The starting design is a nanobody modelled against a largely helical surface of its target, the N-terminal region of a sugar transport-related sRNA regulator from Paenibacillus. All structures and binding effects described here are computed, and however plausible, none has been measured.

Target: MLTIEHYLTLYRRFADKLRDEVEVSLVDVADALYCTERNARLILRKLSEESFIEWKAGQGRGNRSRIIFREDNESLLLGLAQKFTEAGDCNKAFHLLQTFSADTATIEIFMAWMSNGLSSL

Starting nanobody: QVQLQESGGGLVQAGGSLRLSCAASGTDLSRHPFGWYRQAPGKERELVAGIFRAGYPMYADSVKSRFTISRDNAKNTVYLQMNSLKPEDTAVYYCAALESGPSSTWYWGQGTQVTVSS

The two are predicted to dock like this:
């Protein structure tokens, strides 16, 4: 699974509360990513190292981490969908758009513009 | 009523630049995907550049790296910066906004002429 897909998953699950900064436990992250807590930690480290997030480890007993989301969610989604479409994997592009898009109008426009040969820089 | 008015067209030498503007009224541009189209004499209207509600741009290969679409929400205006113009860019340029809904409806401007001389 691509690092961008992990970002989009965490953003959708946790940032849907209209916040760019959230407090989460490693268990919550593991649940959201359908993985072990060990793998969730590795994914958070990679996201932080690649500057998609700031990850601040929890303080004190009952520790919860703070995650600050640093990227524009829709731009990452559209860019990733474009990358898969250009590679010929239109099913993956459509699946990403369905999974992470807020509305069907965005999906329809993306598919229409790609079929007209448009791409980002 | 949604109304779109293009401006900024004109005559320019090859290699020159123009900036087209599309001022909107009757709607908030940030709520619409937006496109610039062009139509040369004897040719079909073609999509040149588009911009999603979030500001993600897309371009036709023929204008990629030379044209830049942008939006100024405070002025309710979409722009097309056209650099390194070629005679092949000569066309009437139209802006269009997509109305989201069960039936996708495009609102069109009246068009502005761009003429690039060699």

Residues are numbered sequentially along each chain, not by an antibody scheme. The nanobody leans mainly on its second binding loop, CDR2. Its Phe52 sits among target Leu78, Thr106, Ile109, Phe110 and Trp113, with Tyr56 and Met58 covering the adjoining surface. Arg53 forms a salt bridge with target Asp103, while Pro33 of CDR1 and Leu98 of CDR3 meet target Ile109. Each step mutates the baseline, the best design so far.

Step 1, Arg53→Lys + Met58→Leu, gives a better predicted binder and becomes the baseline. Lysine keeps the salt bridge to target Asp103 but drops a hydrogen bond to Thr106. Leucine stays against target Trp113, Leu118 and Ser119, trading Phe110 and Met114 for Ser120. Both mutations preserve side-chain character, and neither can be credited alone.

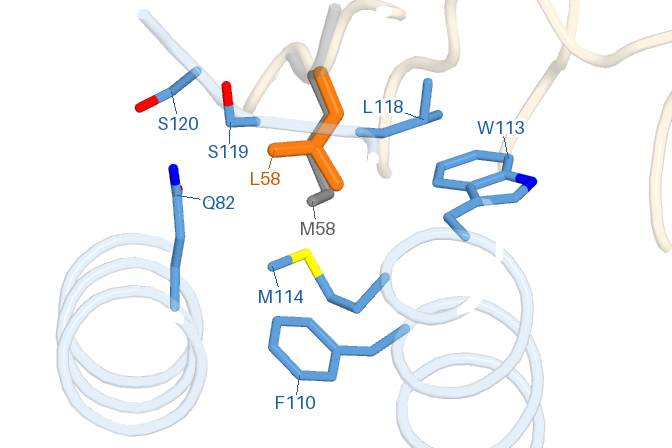
Met58→Leu near target Phe110, Trp113 and Leu118, with the old side chain gray, the new one orange and target residues blue. These views use one predicted model apiece and draw its polar contacts as dashes; the text counts only contacts that most of the models share.

Step 2, Ala54→Ser + Ser104→Leu, leaves predicted binding about the same. The new serine hydroxyl hydrogen-bonds to target Glu74 and Ser75, and leucine in CDR3 reaches target Ile109, which binder Pro33 no longer touches. Extra contacts need not bring a net gain, and the baseline stands.

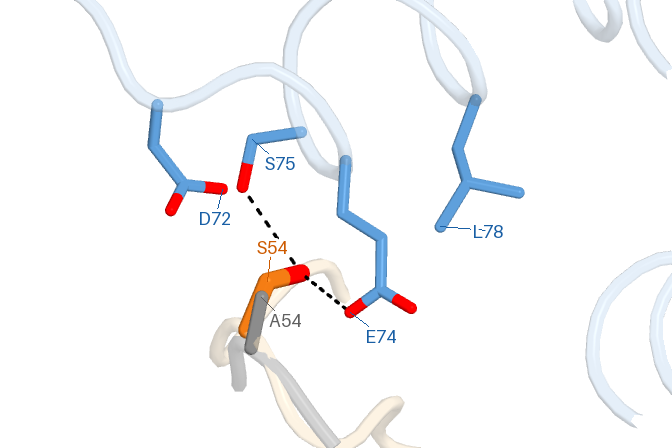
Ala54→Ser beside target Glu74 and Ser75.

Step 3 combines Ala54→Ser + Tyr56→Phe + Leu98→Val + Ser104→Leu. This is a better predicted binder, and all four are kept. Ser54 makes the same hydrogen bonds, while Phe56, lacking a hydroxyl, gives up the bond to target Gln82 and lies on Ser75, Leu78 and Gly79. Val98 still meets target Ile109, and Leu104 spreads over target Ala105, Glu108 and Ile109. Comparison with step 2 points to position 56, position 98 or the combination.

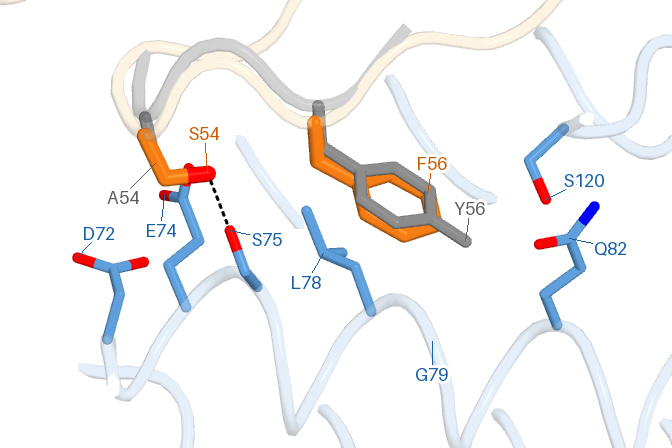
Tyr56→Phe and Ala54→Ser with target Glu74, Ser75, Leu78 and Gln82.

In step 4, Phe52→Met + Ser54→Ile + Tyr59→Thr + Leu104→Val yields a much poorer predicted binder that cannot be placed reliably. The mutations remove the central aromatic ring and the serine hydroxyl, and shorten the side chains that met target Leu121 and Ile109. Any of these losses could contribute.

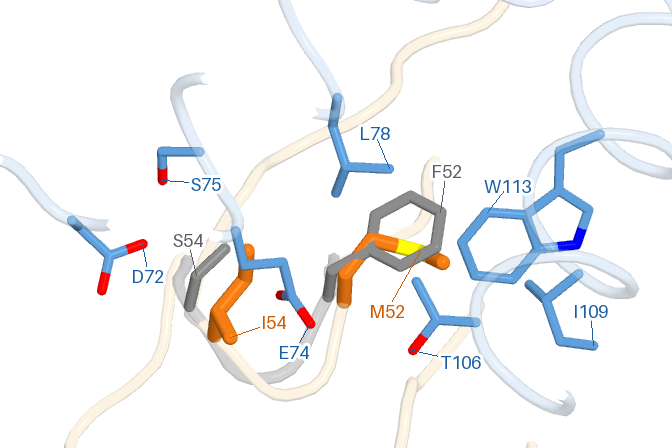
Phe52→Met and Ser54→Ile laid onto the baseline pose, near target Glu74, Leu78 and Ile109.

Step 5, Phe34→Met + Phe56→Tyr, is a comparable predicted binder and is not kept. Either residue at 34 only grazes target Trp113. Tyr56 restores the hydrogen bond to target Gln82, which seems worth little, perhaps because water serves both partners equally well.

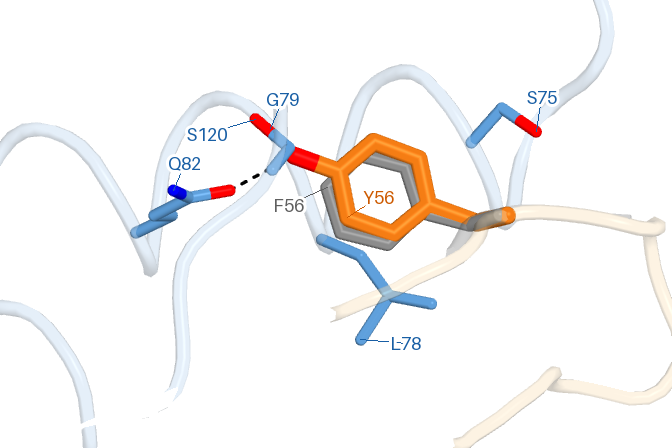
Phe56→Tyr beside target Leu78, Gly79 and Gln82.

With Gly50→Gln + Ser54→Thr + Tyr59→Asn + Leu104→Val, step 6 also roughly matches the baseline, which stays. The nanobody shifts, losing the hydrogen bonds from position 54 to target Glu74 and Ser75 and from the backbone of 59 to target Ser119. New packing, including Gln50 on target Ile109 and framework Tyr37 on target Leu118, may compensate.

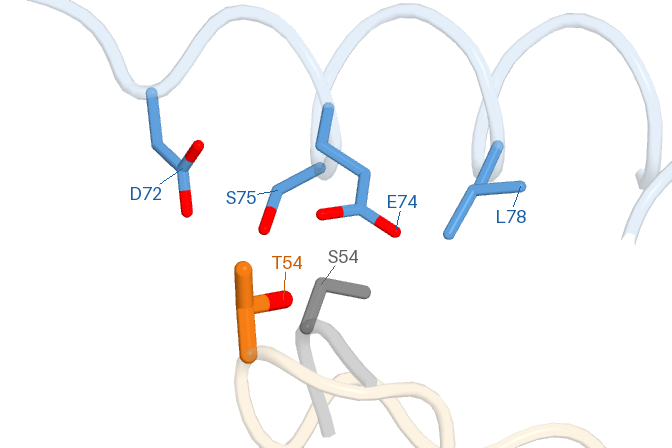
Ser54→Thr beside target Glu74 and Ser75.

Step 7, Gly50→Trp + Phe52→Leu + Phe56→Asn + Ser100→Ile, makes a far poorer predicted binder with no dependable pose. Both rings that met target Leu78 are gone, and a bulky indole replaces a glycine close to target Trp113. Lost packing and crowding are both plausible causes.

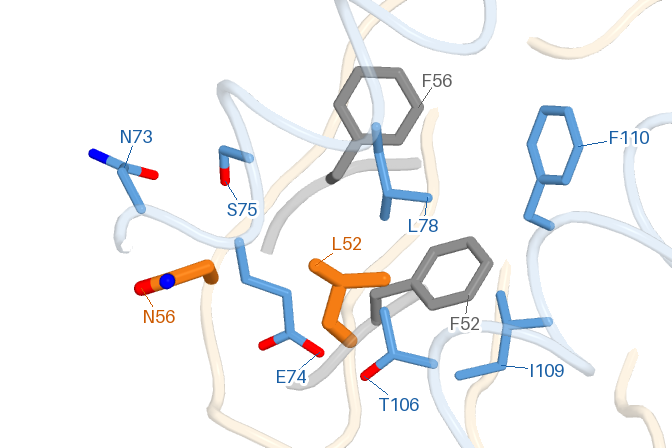
Phe52→Leu and Phe56→Asn with target Ser75, Leu78, Ile109 and Phe110.

A much poorer predicted binder also follows from step 8, Phe56→Ile + Tyr59→Ser, and its placement is uncertain. Branched isoleucine may fit the helix at target Gly79 less well than a flat ring, and serine offers little to replace tyrosine against target Leu121.

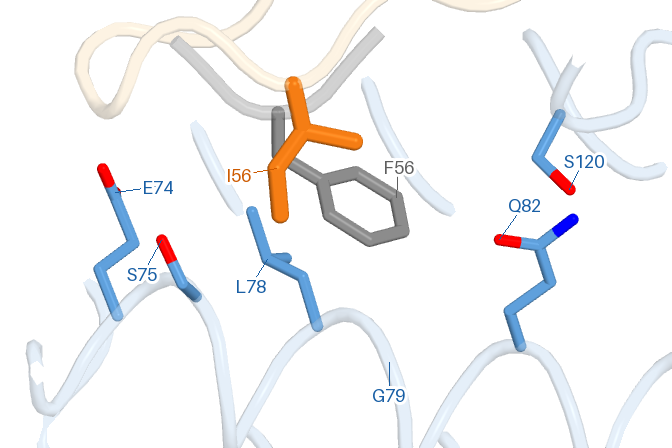
Phe56→Ile near target Ser75, Leu78 and Gly79.

Step 9, Leu58→Ser + Val98→Ile, is a far poorer predicted binder, again without a trustworthy pose. A small polar serine would poorly cover target Trp113, Met114 and Leu118, though the added bulk near target Ile109 may also matter.

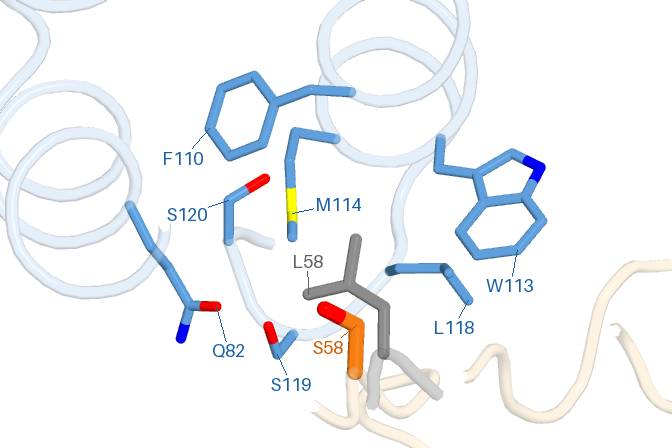
Leu58→Ser near target Trp113, Met114 and Leu118.

Step 10 makes the single mutation Trp106→Tyr, giving a much better predicted binder and a new baseline. Tryptophan rested on target Ile109, whereas tyrosine lies against target Glu108 and hydrogen-bonds to it, a natural pairing of phenol and carboxylate. The whole nanobody moves: its Phe52 leaves target Trp113, Pro33 gains target Ala105, and framework Leu47 exchanges target Leu118 for Ala112 and a backbone hydrogen bond with Asn116. The benefit may owe as much to this reseating as to the tyrosine's own bond.

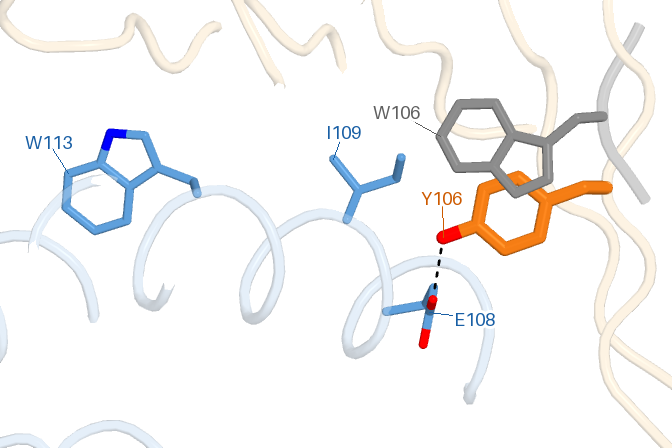
Trp106→Tyr with target Glu108, Ile109 and Trp113.

Step 11, Phe52→Tyr, produces a far poorer predicted binder that finds no reliable position. Phenylalanine is surrounded by target Leu78, Thr106, Ile109 and Phe110. This mostly nonpolar pocket probably lacks either room or a suitable partner for an added hydroxyl.

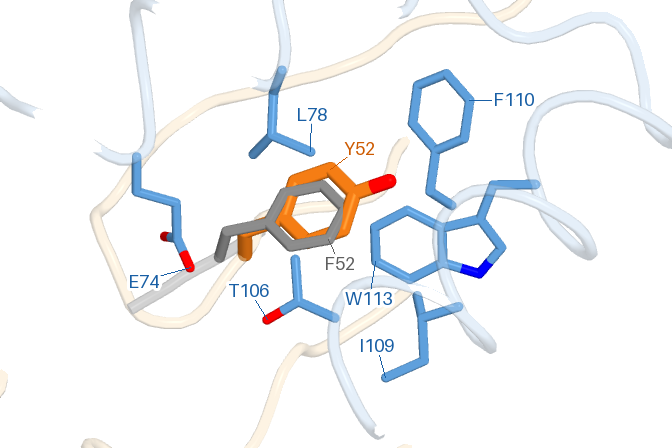
Phe52→Tyr among target Leu78, Thr106, Ile109 and Phe110.

Step 12 restores four starting residues, Ser54→Ala + Phe56→Tyr + Leu58→Met + Tyr106→Trp, and is a much poorer predicted binder. Side-chain hydrogen bonds to target Glu74, Ser75 and Glu108 disappear, and binder Leu47 slides back from target Ala112 and Asn116 to Leu118. Regained bonds to target Gln82 and Ser119 do not make up the difference, consistent with step 10.

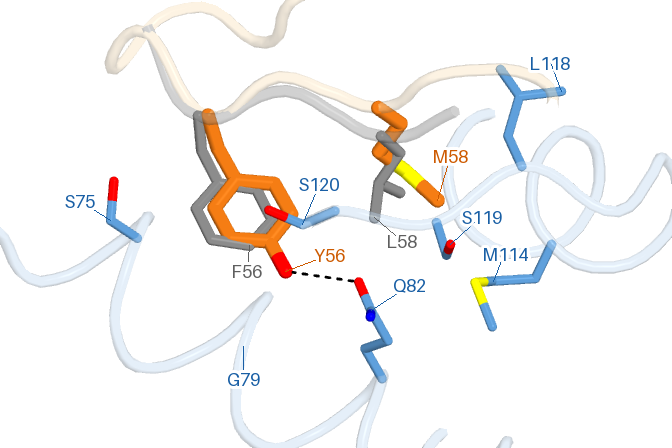
Leu58→Met and Phe56→Tyr near target Gln82, Met114 and Leu118.

In step 13, Phe56→Leu alone gives a far poorer predicted binder. Leucine keeps target Leu78 but loses Ser75 and Gly79. Binder Ser54 also loses its bond to target Ser75, and Lys64 its salt bridge to target Glu86. Glycine leaves a flat patch on a helix, which an aromatic ring apparently covers better than a branched chain.

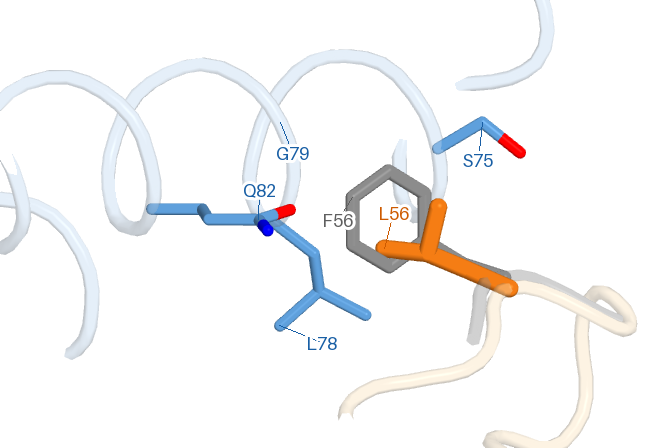
Phe56→Leu beside target Ser75, Leu78 and Gly79.

Step 14, Leu58→Trp, is a much poorer predicted binder. Leucine fits among target Gln82, Phe110 and Trp113, while the indole lies on target Trp113, Met114 and Asn116. The pose shifts, and binder Leu47 loses target Ala112 and Asn116, suggesting that the ring is too large for the baseline arrangement.

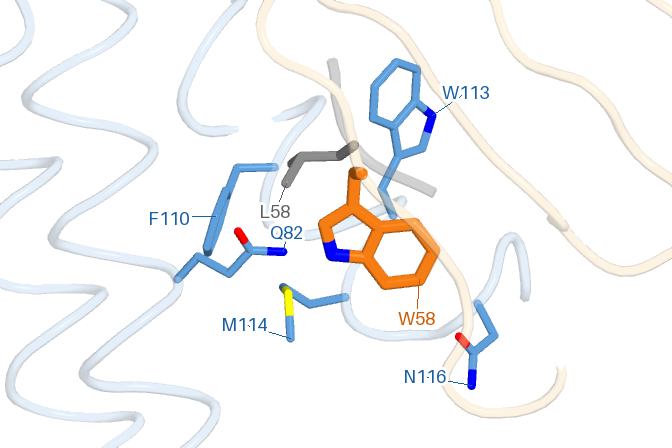
Leu58→Trp with target Gln82, Phe110, Trp113 and Asn116.

From step 15, Pro33→Ala + Gly35→Ser + Leu58→Tyr + Ser100→Tyr, comes a far poorer predicted binder with no credible pose. In the baseline, Ser100 hydrogen-bonds to target Asp103, Thor104 and the Ala105 backbone, a close fit that tyrosine is unlikely to reproduce. The other mutations may share responsibility.

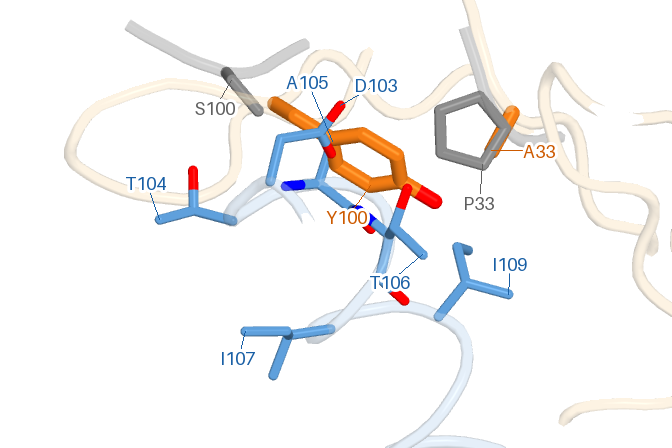
Ser100→Tyr and Pro33→Ala laid onto the baseline pose, near target Asp103, Thor104, Ala105 and Ile109.

Step 16 isolates Pro33→Ala, which also makes a much poorer predicted binder. Alanine keeps target Ile109 but trades Ala105 for Trp113, and the shifted nanobody again loses the contacts of its Leu47 with target Ala112 and Asn116. Proline's rigid ring probably helps set the orientation.

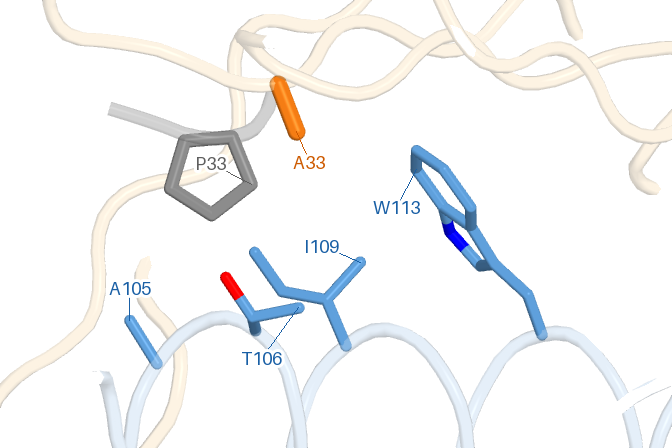
Pro33→Ala near target Ala105, Ile109 and Trp113.

Step 17, Gly35→Arg + Lys53→Arg + Ser54→Gly + Ser100→Ala, gives a far poorer predicted binder whose position is unresolved. It removes the hydroxyls that bond to target Glu74, Ser75, Asp103 and Thor104, and puts a large charged group near target Ile109. These effects cannot be separated.

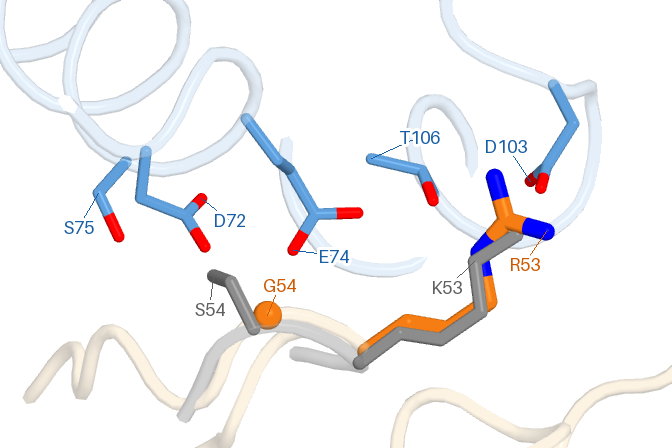
Ser54→Gly and Lys53→Arg laid onto the baseline pose, near target Glu74, Ser75 and Asp103.

Step 18, Leu104→Arg, leaves predicted binding essentially unchanged and is not kept. Arginine forms a salt bridge with target Glu108 but gives up leucine's packing on target Thor104 and Ala105, apparently an even exchange.

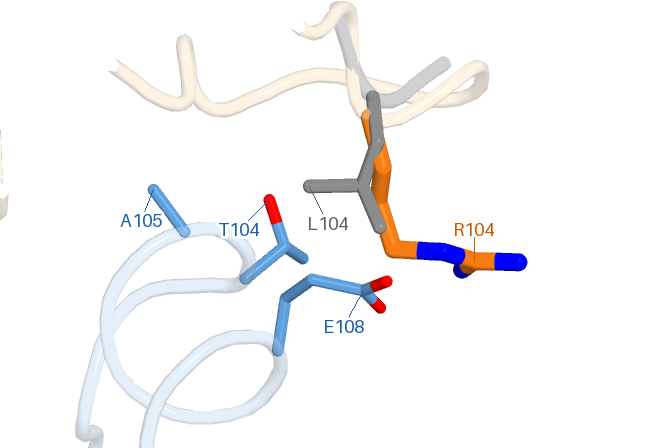
Leu104→Arg beside target Thor104, Ala105 and Glu108.

The best design is that of step 10, carrying Arg53→Lys + Ala54→Ser + Tyr56→Phe + Met58→Leu + Leu98→Val + Ser104→Leu + Trp106→Tyr. It is a much better predicted binder than the start, with a confidently modelled interface.

Final nanobody: QVQLQESGGGLVQAGGSLRLSCAASGTDLSRHPFGWYRQAPGKERELVAGIFKSGFPLYADSVKSRFTISRDNAKNTVYLQMNSLKPEDTAVYYCAAVESGPSLTYYWGQGTQVTVSS

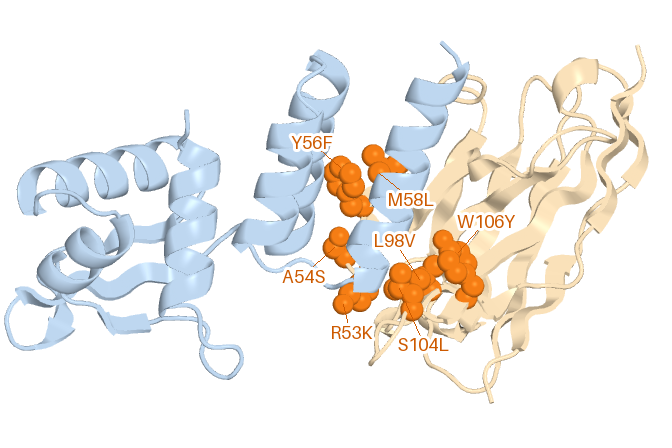
The final complex, with the target pale blue, the binder pale orange and side chains that differ from the start as orange spheres.

For this target, the predictions favor a closely fitted nonpolar core on the binder: phenylalanine at 52 in the pocket by target Leu78 and Phe110, an aromatic ring at 56 over target Gly79, a medium-sized leucine at 58, and proline at 33 against target Ala105 and Ile109. Tyrosine at 106, bonded to target Glu108, brings the clearest single gain, in a pose that seats binder Leu47 by target Ala112 and Asn116.

Around that core, the favored design meets target Glu74 and Asp103 with its Lys53, Ser54 and Ser100, and target Ile109 with its Val98, though none of these is tested alone. Position 104 accepts either leucine or arginine. The changes to avoid, by these predictions, are a hydroxyl on the ring at 52, leucine in place of the ring at 56, tryptophan's bulk at 58 and alanine in place of proline at 33.